# Designing a helical minibinder against the endopeptidase MepM

A protein surface that mixes arginines with exposed leucines and aromatic rings poses a chemical problem: a binder must cover the nonpolar groups while accommodating the charges beside them. Our target, murein DD-endopeptidase MepM from an unclassified Microbacterium, presents such a surface, and the sequence used may be just one domain of it. The binder is a helical protein of 93 residues. Every structure and binding outcome here is computed, and nothing has been measured.

Target sequence: MARQFWEYPISGDTAAHKRRGGGPATDYAVPSGTALYAPFTGRIEPFANEDGGKGIRLVGSRFTLNVQHLSRNDLYKRNALRLWRTRIAISGNTGKSTGPHVHAWILDRKTGRRMSFLEWQRMRGHRLAAASKRFLGIK

Starting binder: MTLEERYDLGIEKIDKDYDKGIDFDTYEKELIKLYMSMMDFIPDPTDDPEFLEKIAELKDEANELYKKGDYEGIKDVILEYEALYEEYFDEDF

Predicted complex (target, then binder):
């Protein structure tokens, strides 16, 4: 199993982004040229802008992952299916970025809430553990 | 070998085939086939008859679409299958 982008050291968080007028996100110190893998099954939407450089959205059943500052966002055509743990993009240092990293955040399309990737992982992990305890009868 | 290990080996093989030059449509078809094969091995998370009926209907729909060669339709079924699991075991974030 290849190293996932969220297993790299965190170099920035929501508080740092808020101080600069940005929304919730987690920055991971991922070297340029690193393959990024899908944290859930979804469809690819490439995008680009001045601040984030090259990016992709991974549009799942409920959540949209956003990853930015990529070197490659063109590995797959728009709407291509990416299964959980398959490759989605290549990291970089594009856009307004002072060094190689991945800027990652989640939109919950059910509620409209934006979360940093780290916040999303923590809440999803907590939710799954609680559901498992309830289903299995574990208190 | 665990179900997760089987899945990881499957996607690794399919990704290697794509890197060696199979076309994108063949690549995507292989990913869809892998997912459908996993649906047969995933344990049901509940005994709720309504959930089990919905899951069976989605599996049947995927198989019918596969027979017709409607791979775009199967991608929609895959996402609906995952939405059903999320809706059943999830509350608002």
């Amino acid at each position: 199993m290849a190293r996932q982008f969220w297993e790299y050291p965190i170099s920035g968080d929501t508080a740092a982004h808020k101080r600069r007028g940005g929304g919730p996100a987690t920055d991971y110190a991922v070297p340029s040229g690193t393959a990024l893998y899908a944290p859930f099954t979804g469809r690819i939407e490439p995008f680009a802008n001045e601040d984030g450089g090259k990016g992709i959205r991974l549009v799942g059943s409920r959540f949209t992952l956003n990853v930015q500052h990529l070197s490659r966002n063109d590995l797959y055509k728009r709407n291509a299916l990416r299964l959980w743990r398959t490759r989605i993009a290549i990291s970089g240092n594009t856009g307004k970025s002072t060094g190689p990293h991945v800027h990652a955040w989640i939109l919950d399309r059910k509620t409209g809430r934006r979360m940093s990737f780290l916040e999303w992982q923590r809440m999803r992990g907590h939710r799954l553990a609680a559901a498992s305890k309830r289903f299995l009868g574990i208190k | 070998m665990t179900l997760e290990e089987r899945y990881d080996l499957g996607i690794e093989k399919i990704d290697k085939d794509y890197d060696k030059g199979i076309d994108f449509d063949t690549y995507e078809k292989e990913l869809i086939k892998l997912y459908m094969s996993m649906m047969d091995f995933i344990p049901d998370p509940t005994d709720d008859p309504e959930f089990l009926e919905k899951i069976a209907e989605l599996k049947d729909e995927a198989n019918e679409l596969y027979k017709k060669g409607d791979y775009e339709g199967i991608k929609d079924v895959i996402l609906e299958y995952e939405a059903l699991y999320e809706e059943y075991f999830d509350e608002d974030f």

In the starting model, binder helices 1 and 2 cover the target's Y76 to R87 stretch, helix 4 lies against target T41 and R43, and the tail reaches target R62 and R124. Each step mutates the best design so far and is compared with it.

## Step 1: K16E and F41E

Introducing K16E in helix 1 and F41E in helix 2 is predicted to improve binding. Neither position touches the target steadily, before or after. Elsewhere, binder Y18 gains a hydrogen bond to the backbone of target L75, and binder F24 and L79 gain packing on target Y76 and L81, respectively. The added negative charge may suit an arginine-rich partner, though no direct contact demonstrates this. Both mutations are carried forward.

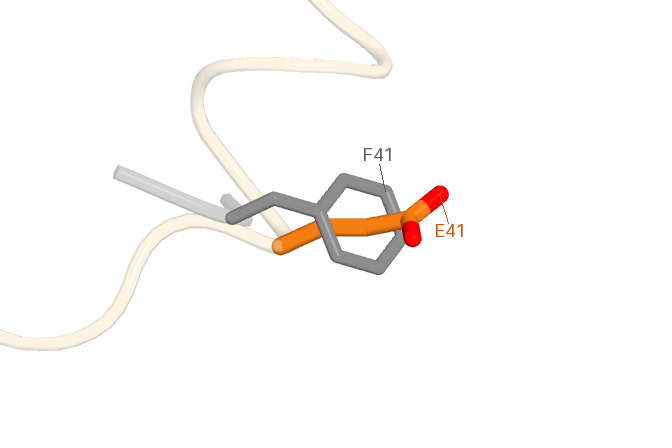
F41E, with no target residue near enough to draw; in the close-ups, old side chains are gray, new ones orange and target residues blue. Here and below, any dashes link polar atoms that lie close in one sampled model; the text goes by what most predictions agree on, which may be fewer bonds.

## Step 2: E28Y and D90S

With E28Y in helix 2 and D90S in the tail, the design ranks far lower. Y28 keeps the glutamate's hydrogen bond to the backbone of target L81 and adds contacts with target A80, L81 and R82. S90, however, gives up the aspartate's salt bridges to target R124 and R127. Removing acids from this basic surface plausibly costs more than the ring recovers, and the pair is dropped.

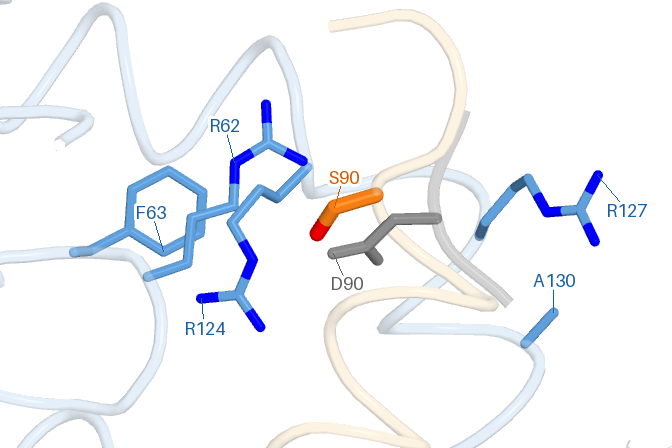
D90S beside target R62, F63, R124 and R127.

## Step 3: F24V and F89A

Computed binding goes down with F24V in helix 2 and F89A in helix 4. The binder's F24 spans target Y76, K77 and A80, whereas valine no longer reaches A80. At position 89, alanine touches target A131 in place of R134. Aromatic rings can lie along the hydrocarbon portions of lysine and arginine, and smaller groups probably cover them less well. Both phenylalanines stay.

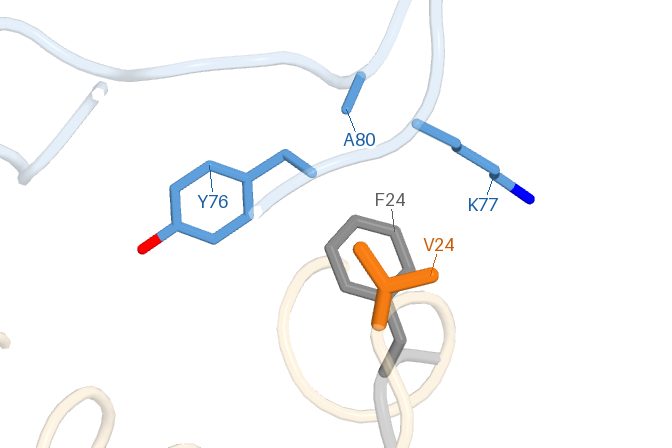
F24V with target Y76, K77 and A80.

## Step 4: L79K and E82I

Two mutations in helix 4, L79K and E82I, are expected to reduce affinity sharply. Binder L79 rests on target T41, R43 and L81; lysine keeps only R43 and brings a positive charge close to it. I82 retains the glutamate's packing on target T41 and also reaches target F135. Charge repulsion is a likely contributor, although the loss of the acid at 82 may matter too. Neither is kept.

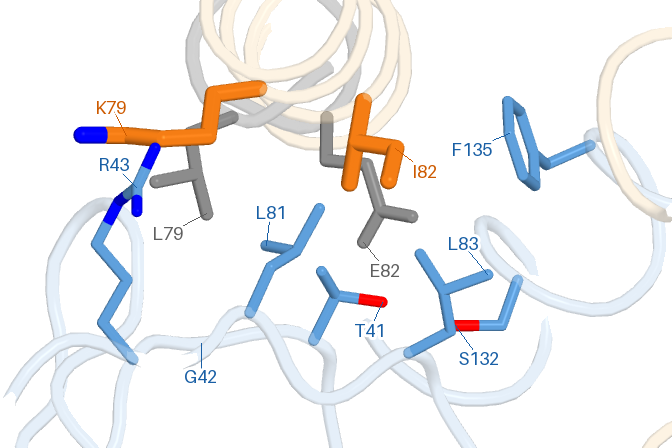
L79K and E82I near target T41, R43, L81 and F135.

## Step 5: Y85H and E91K

The ranking is essentially unchanged by Y85H in helix 4 and E91K in the tail. Histidine only grazes target R134, on which the tyrosine packs, and position 91 has no steady partner with either charge. These positions appear tolerant, and not every added positive charge carries an evident penalty. The step 1 design remains the best so far.

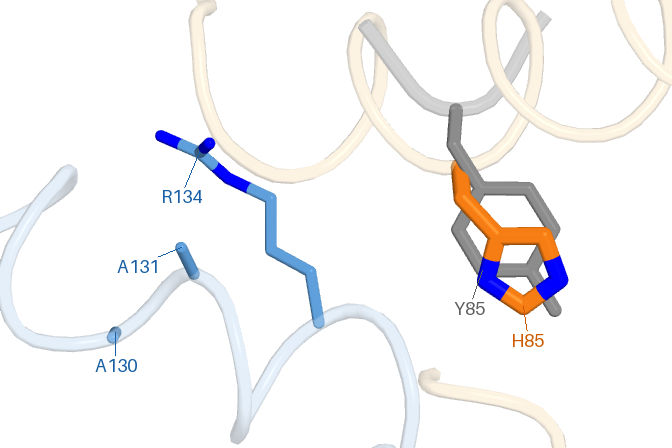
Y85H next to target A130, A131 and R134.

## Step 6: K75L and F93Y

Combining K75L in helix 4 with F93Y at the C terminus is predicted to impair binding severely. Leucine removes a positive charge near target R43 and still touches target L81, but it loses the packing on R43, as does binder L79. Y93 stays on target M123 while trading R124 for R127. Relieving an apparent repulsion may not help when the same side chain supplies useful packing. The pair is discarded.

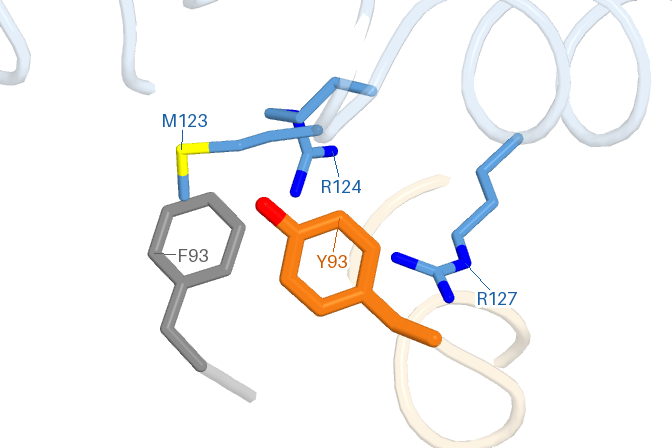
F93Y with target M123, R124 and R127, the old binder superposed on the new pose.

## Step 7: Y27F and I42V

The design ranks higher with Y27F in helix 2 and I42V in the loop that follows. F27 still packs on target Y76 but loses the tyrosine's packing and hydrogen bond with target R82. V42 touches target F135, as isoleucine does. Meanwhile, binder K75 gains a hydrogen bond to the backbone of target N79, so the trimmed side chains may let the binder settle differently. Both mutations join the best design so far.

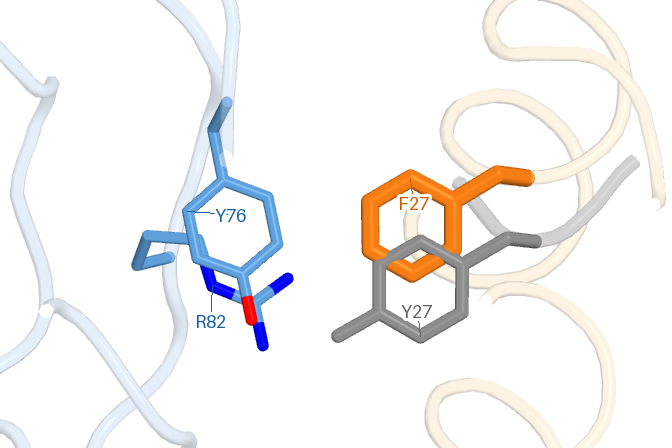
Y27F beside target Y76 and R82.

## Step 8: F27Y and F89L

Pairing the reversion F27Y with F89L in helix 4 lowers computed binding. Y27 recovers its hydrogen bond to target R82, but binder K75 loses its bond to target N79. L89 leaves target R134 and only brushes R127 and A130. The restored hydrogen bond is evidently not enough to carry this pair, and F27 and F89 are retained.

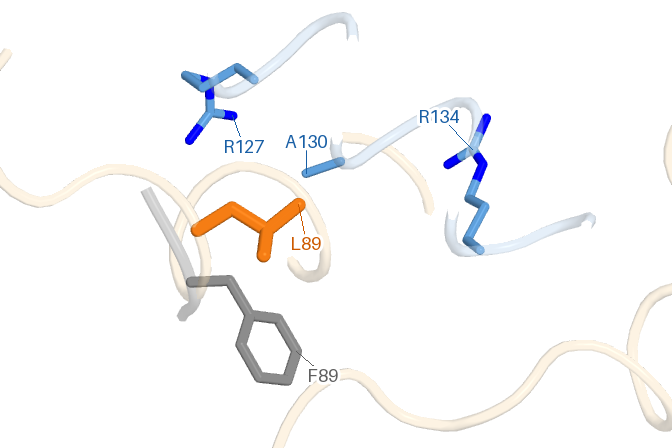
F89L among target R127, A130 and R134.

## Step 9: F27Y and V42L

The same reversion, F27Y, together with V42L in the loop, also ranks lower. Y27 again bonds to target R82, and L42 extends from target F135 to L136. Binder K75 once more loses target N79, and the tail loses packing on target R62 and R127. Tyrosine at 27 is a suspect common to steps 8 and 9, but each has a second mutation. The step 7 design stands.

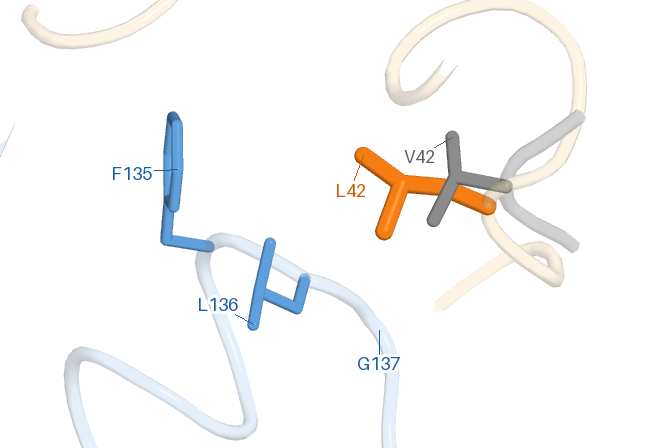
V42L against target F135, L136 and G137.

## Step 10: E4D and Y85F

E4D in helix 1 and Y85F in helix 4 leave predicted binding about level. The shorter acid preserves both the salt bridge to target R85 and the packing on target I138, suggesting that charge matters more than reach here. The ring at binder position 85 moves from target A131 and R134 to F135. With no clear gain, neither mutation is adopted.

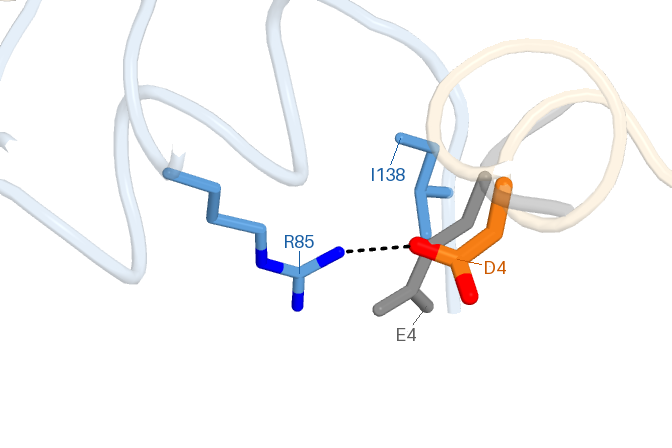
E4D with target R85 and I138.

## Step 11: E72S and E82V

Computed binding falls steeply when helix 4 receives E72S and E82V. Binder E72 forms a salt bridge and a backbone hydrogen bond with target R43, while serine has no steady contact. Binder E82 now hydrogen-bonds to the side chain and backbone of target S132; valine cannot do this and keeps only the packing on target T41. These polar anchors probably help position the helix, and both glutamates remain.

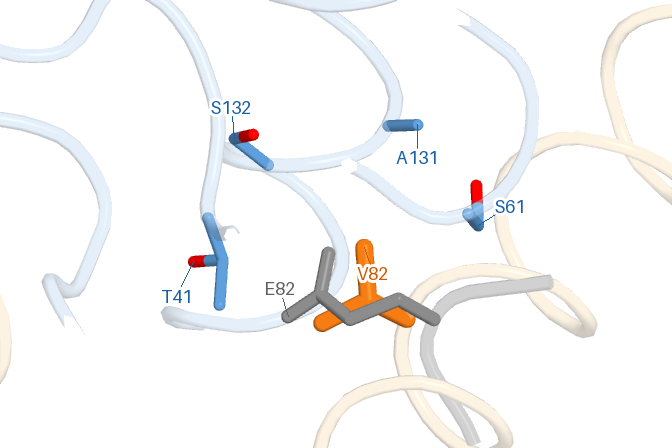
E82V near target T41, S61, A131 and S132.

## Step 12: V42L and F89L

Bringing together V42L in the loop and F89L in helix 4 is expected to reduce affinity. This time L42 has no steady contact, and L89 exchanges target R134 for R127 and A131. Binder D90 gains salt bridges, but the hydrogen bonds from binder K75 to target N79 and from binder E86 to target S61 disappear. The variant is dropped. Every pairing of F27Y, V42L and F89L ranks lower, suggesting that more than one is unfavorable.

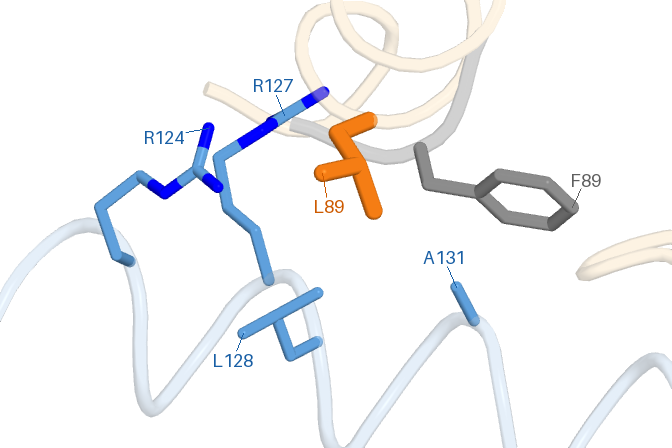
F89L with target R124, R127, L128 and A131, the old binder overlaid on the new pose.

## Step 13: L31R and Y81F

A variant carrying L31R in helix 2 and Y81F in helix 4 ranks much lower. Binder L31 packs on target L83, whereas arginine moves to target T86 and R82, placing like charges together. Position 81 touches target F135 with either ring. Replacing a nonpolar contact with a repulsive one is the likelier cause, and the pair is rejected.

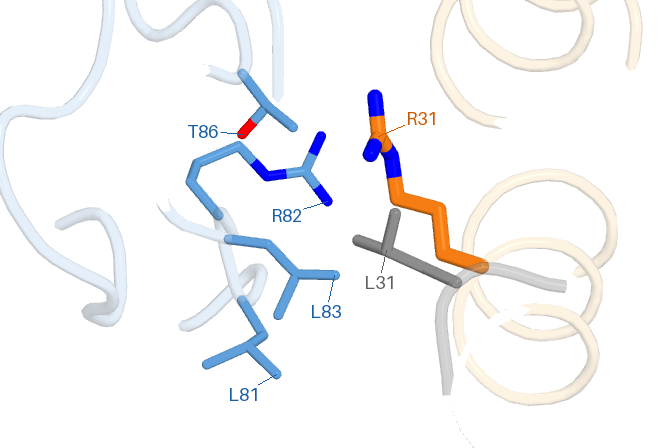
L31R amid target L81, R82, L83 and T86.

## Step 14: I78R and D92F

I78R in helix 4 and D92F in the tail are predicted to weaken binding greatly. Originally, I78 only grazes target T41 and L81, and D92 target R127. R78 hydrogen-bonds to target T41 and packs on target L83, while F92 finds no steady partner. The pose shifts, and binder E72 loses its salt bridge to target R43. A long, charged side chain may not fit where isoleucine sits. Neither mutation is retained.

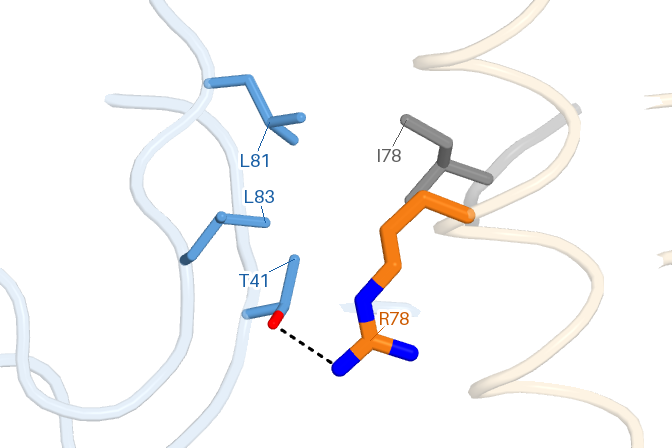
I78R with target T41, L81 and L83.

## Step 15: D19V and A83I

With D19V in helix 1 and A83I in helix 4, computed binding goes down markedly. Valine forfeits the aspartate's salt bridge to target R87. Isoleucine packs on target S61, which alanine hardly reaches, while binder F93 loses target R62 and F63. The missing charge, added bulk that displaces the tail, or both could be responsible. The best design so far is unchanged.

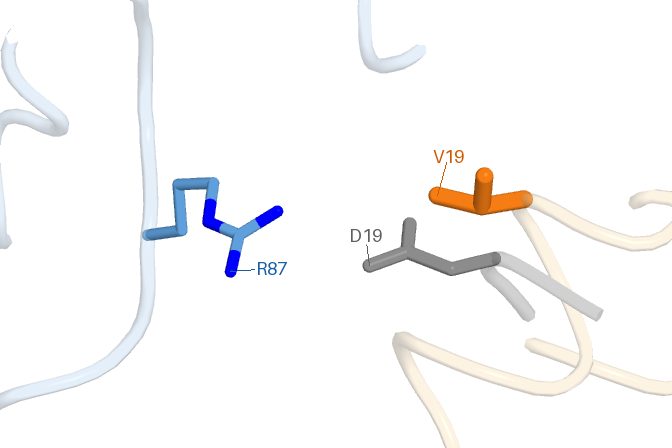
D19V opposite target R87.

## Step 16: F24M and L31Y

The helix 2 mutations F24M and L31Y rank far lower. M24 keeps target K77 but exchanges A80 for Y76. Y31 keeps target L83 and adds packing on R82 and T86, with a hydrogen bond to R82. The contacts do not readily explain so large a loss, although both replacements of binder F24 give up target A80. F24 and L31 stay.

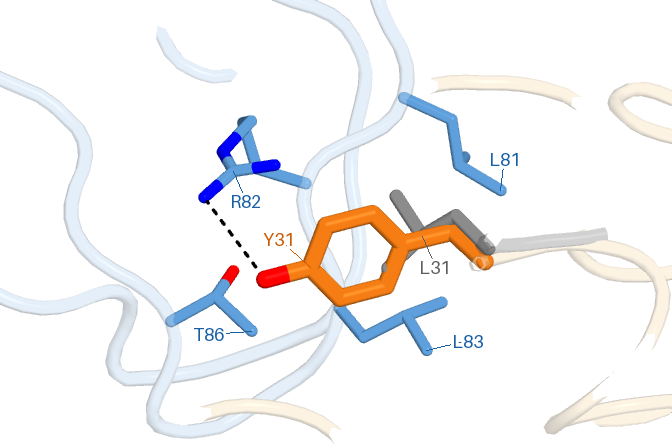
L31Y alongside target L81, R82, L83 and T86.

## Step 17: E28I and F89Q

E28I in helix 2 with F89Q in helix 4 is expected to reduce affinity drastically. The complex cannot be modelled with confidence, so new contacts are unknown. Isoleucine cannot reproduce the glutamate's hydrogen bond to the backbone of target L81, and glutamine lacks the ring that lies on target R134. Either loss might contribute, and the variant is set aside.

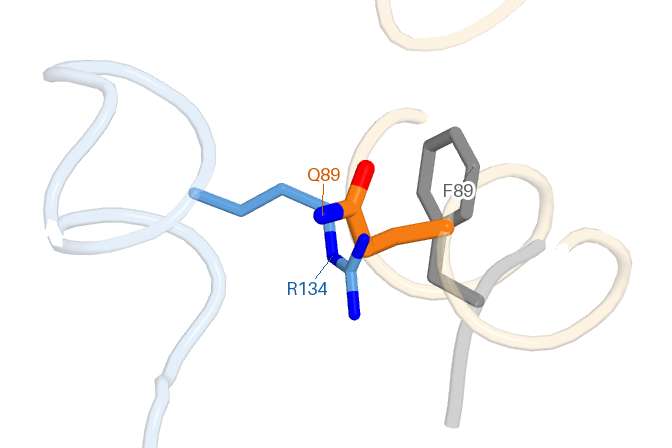
F89Q near target R134, with the variant placed on the earlier design's pose.

## Step 18: Y35V and L79N

Predicted binding drops heavily with Y35V in helix 2 and L79N in helix 4. Again, no reliable pose emerges. In the parent, binder Y35 spans target L83 and F135, and binder L79 rests on target T41 and G60. A shorter side chain at one site and a polar one at the other would plausibly weaken the packing of both helices. Neither is carried forward.

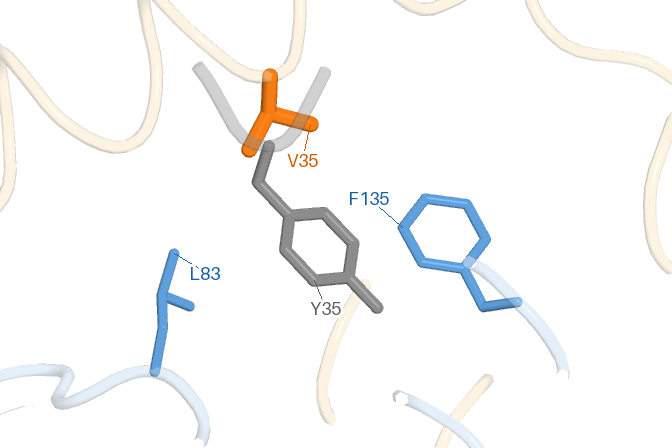
Y35V by target L83 and F135, with the variant superposed on the earlier design's pose.

## The resulting design

The overall best is the step 7 design, which carries K16E, Y27F, F41E and I42V. It ranks higher than the starting binder, and its interface is predicted with confidence.

Final binder: MTLEERYDLGIEKIDEDYDKGIDFDTFEKELIKLYMSMMDEVPDPTDDPEFLEKIAELKDEANELYKKGDYEGIKDVILEYEALYEEYFDEDF

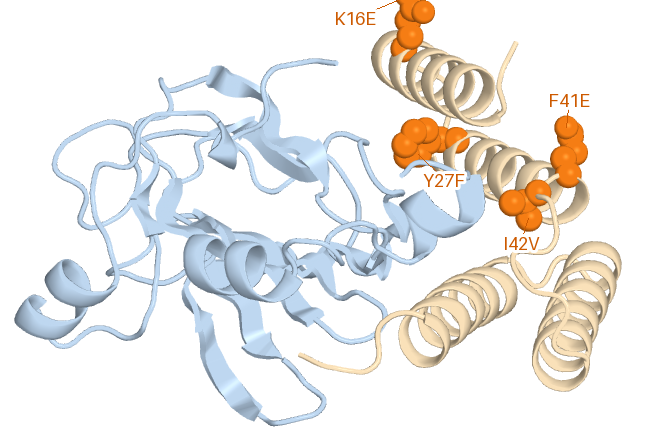
The whole final complex, with the target pale blue, the binder pale orange and side chains that differ from the start as orange spheres.

## What this target asks of a binder

The predictions favor nonpolar packing bordered by acids, although paired mutations make each position's role an inference. Binder Y7, L31 and Y35 cover target L83, while Y35, M38, V42 and Y81 gather around target F135. Phenylalanine is favored at binder position 24, against target K77 and A80; at 27, against target Y76; at 89, against target R134; and at 93, against target R62, F63, M123 and R124. Leucine suits binder position 79, over target T41.

Binder acids at 4, 8, 15, 19, 72 and 76 meet target R85, R82, R87 and R43 in the model. Binder E28, K75, E82 and E86 supply hydrogen bonds to target L81, N79, S132 and S61, respectively. Binder positions 85 and 91 appear more forgiving, and either acid serves at 4.

The predictions disfavor positive charges at binder positions 31, 78 and 79, shrinking the aromatic side chains at 24, 35 and 89, and removing the acids at 19, 28, 72, 82 or 90. They also caution against pursuing a new contact in isolation, since several variants gain one and still rank lower.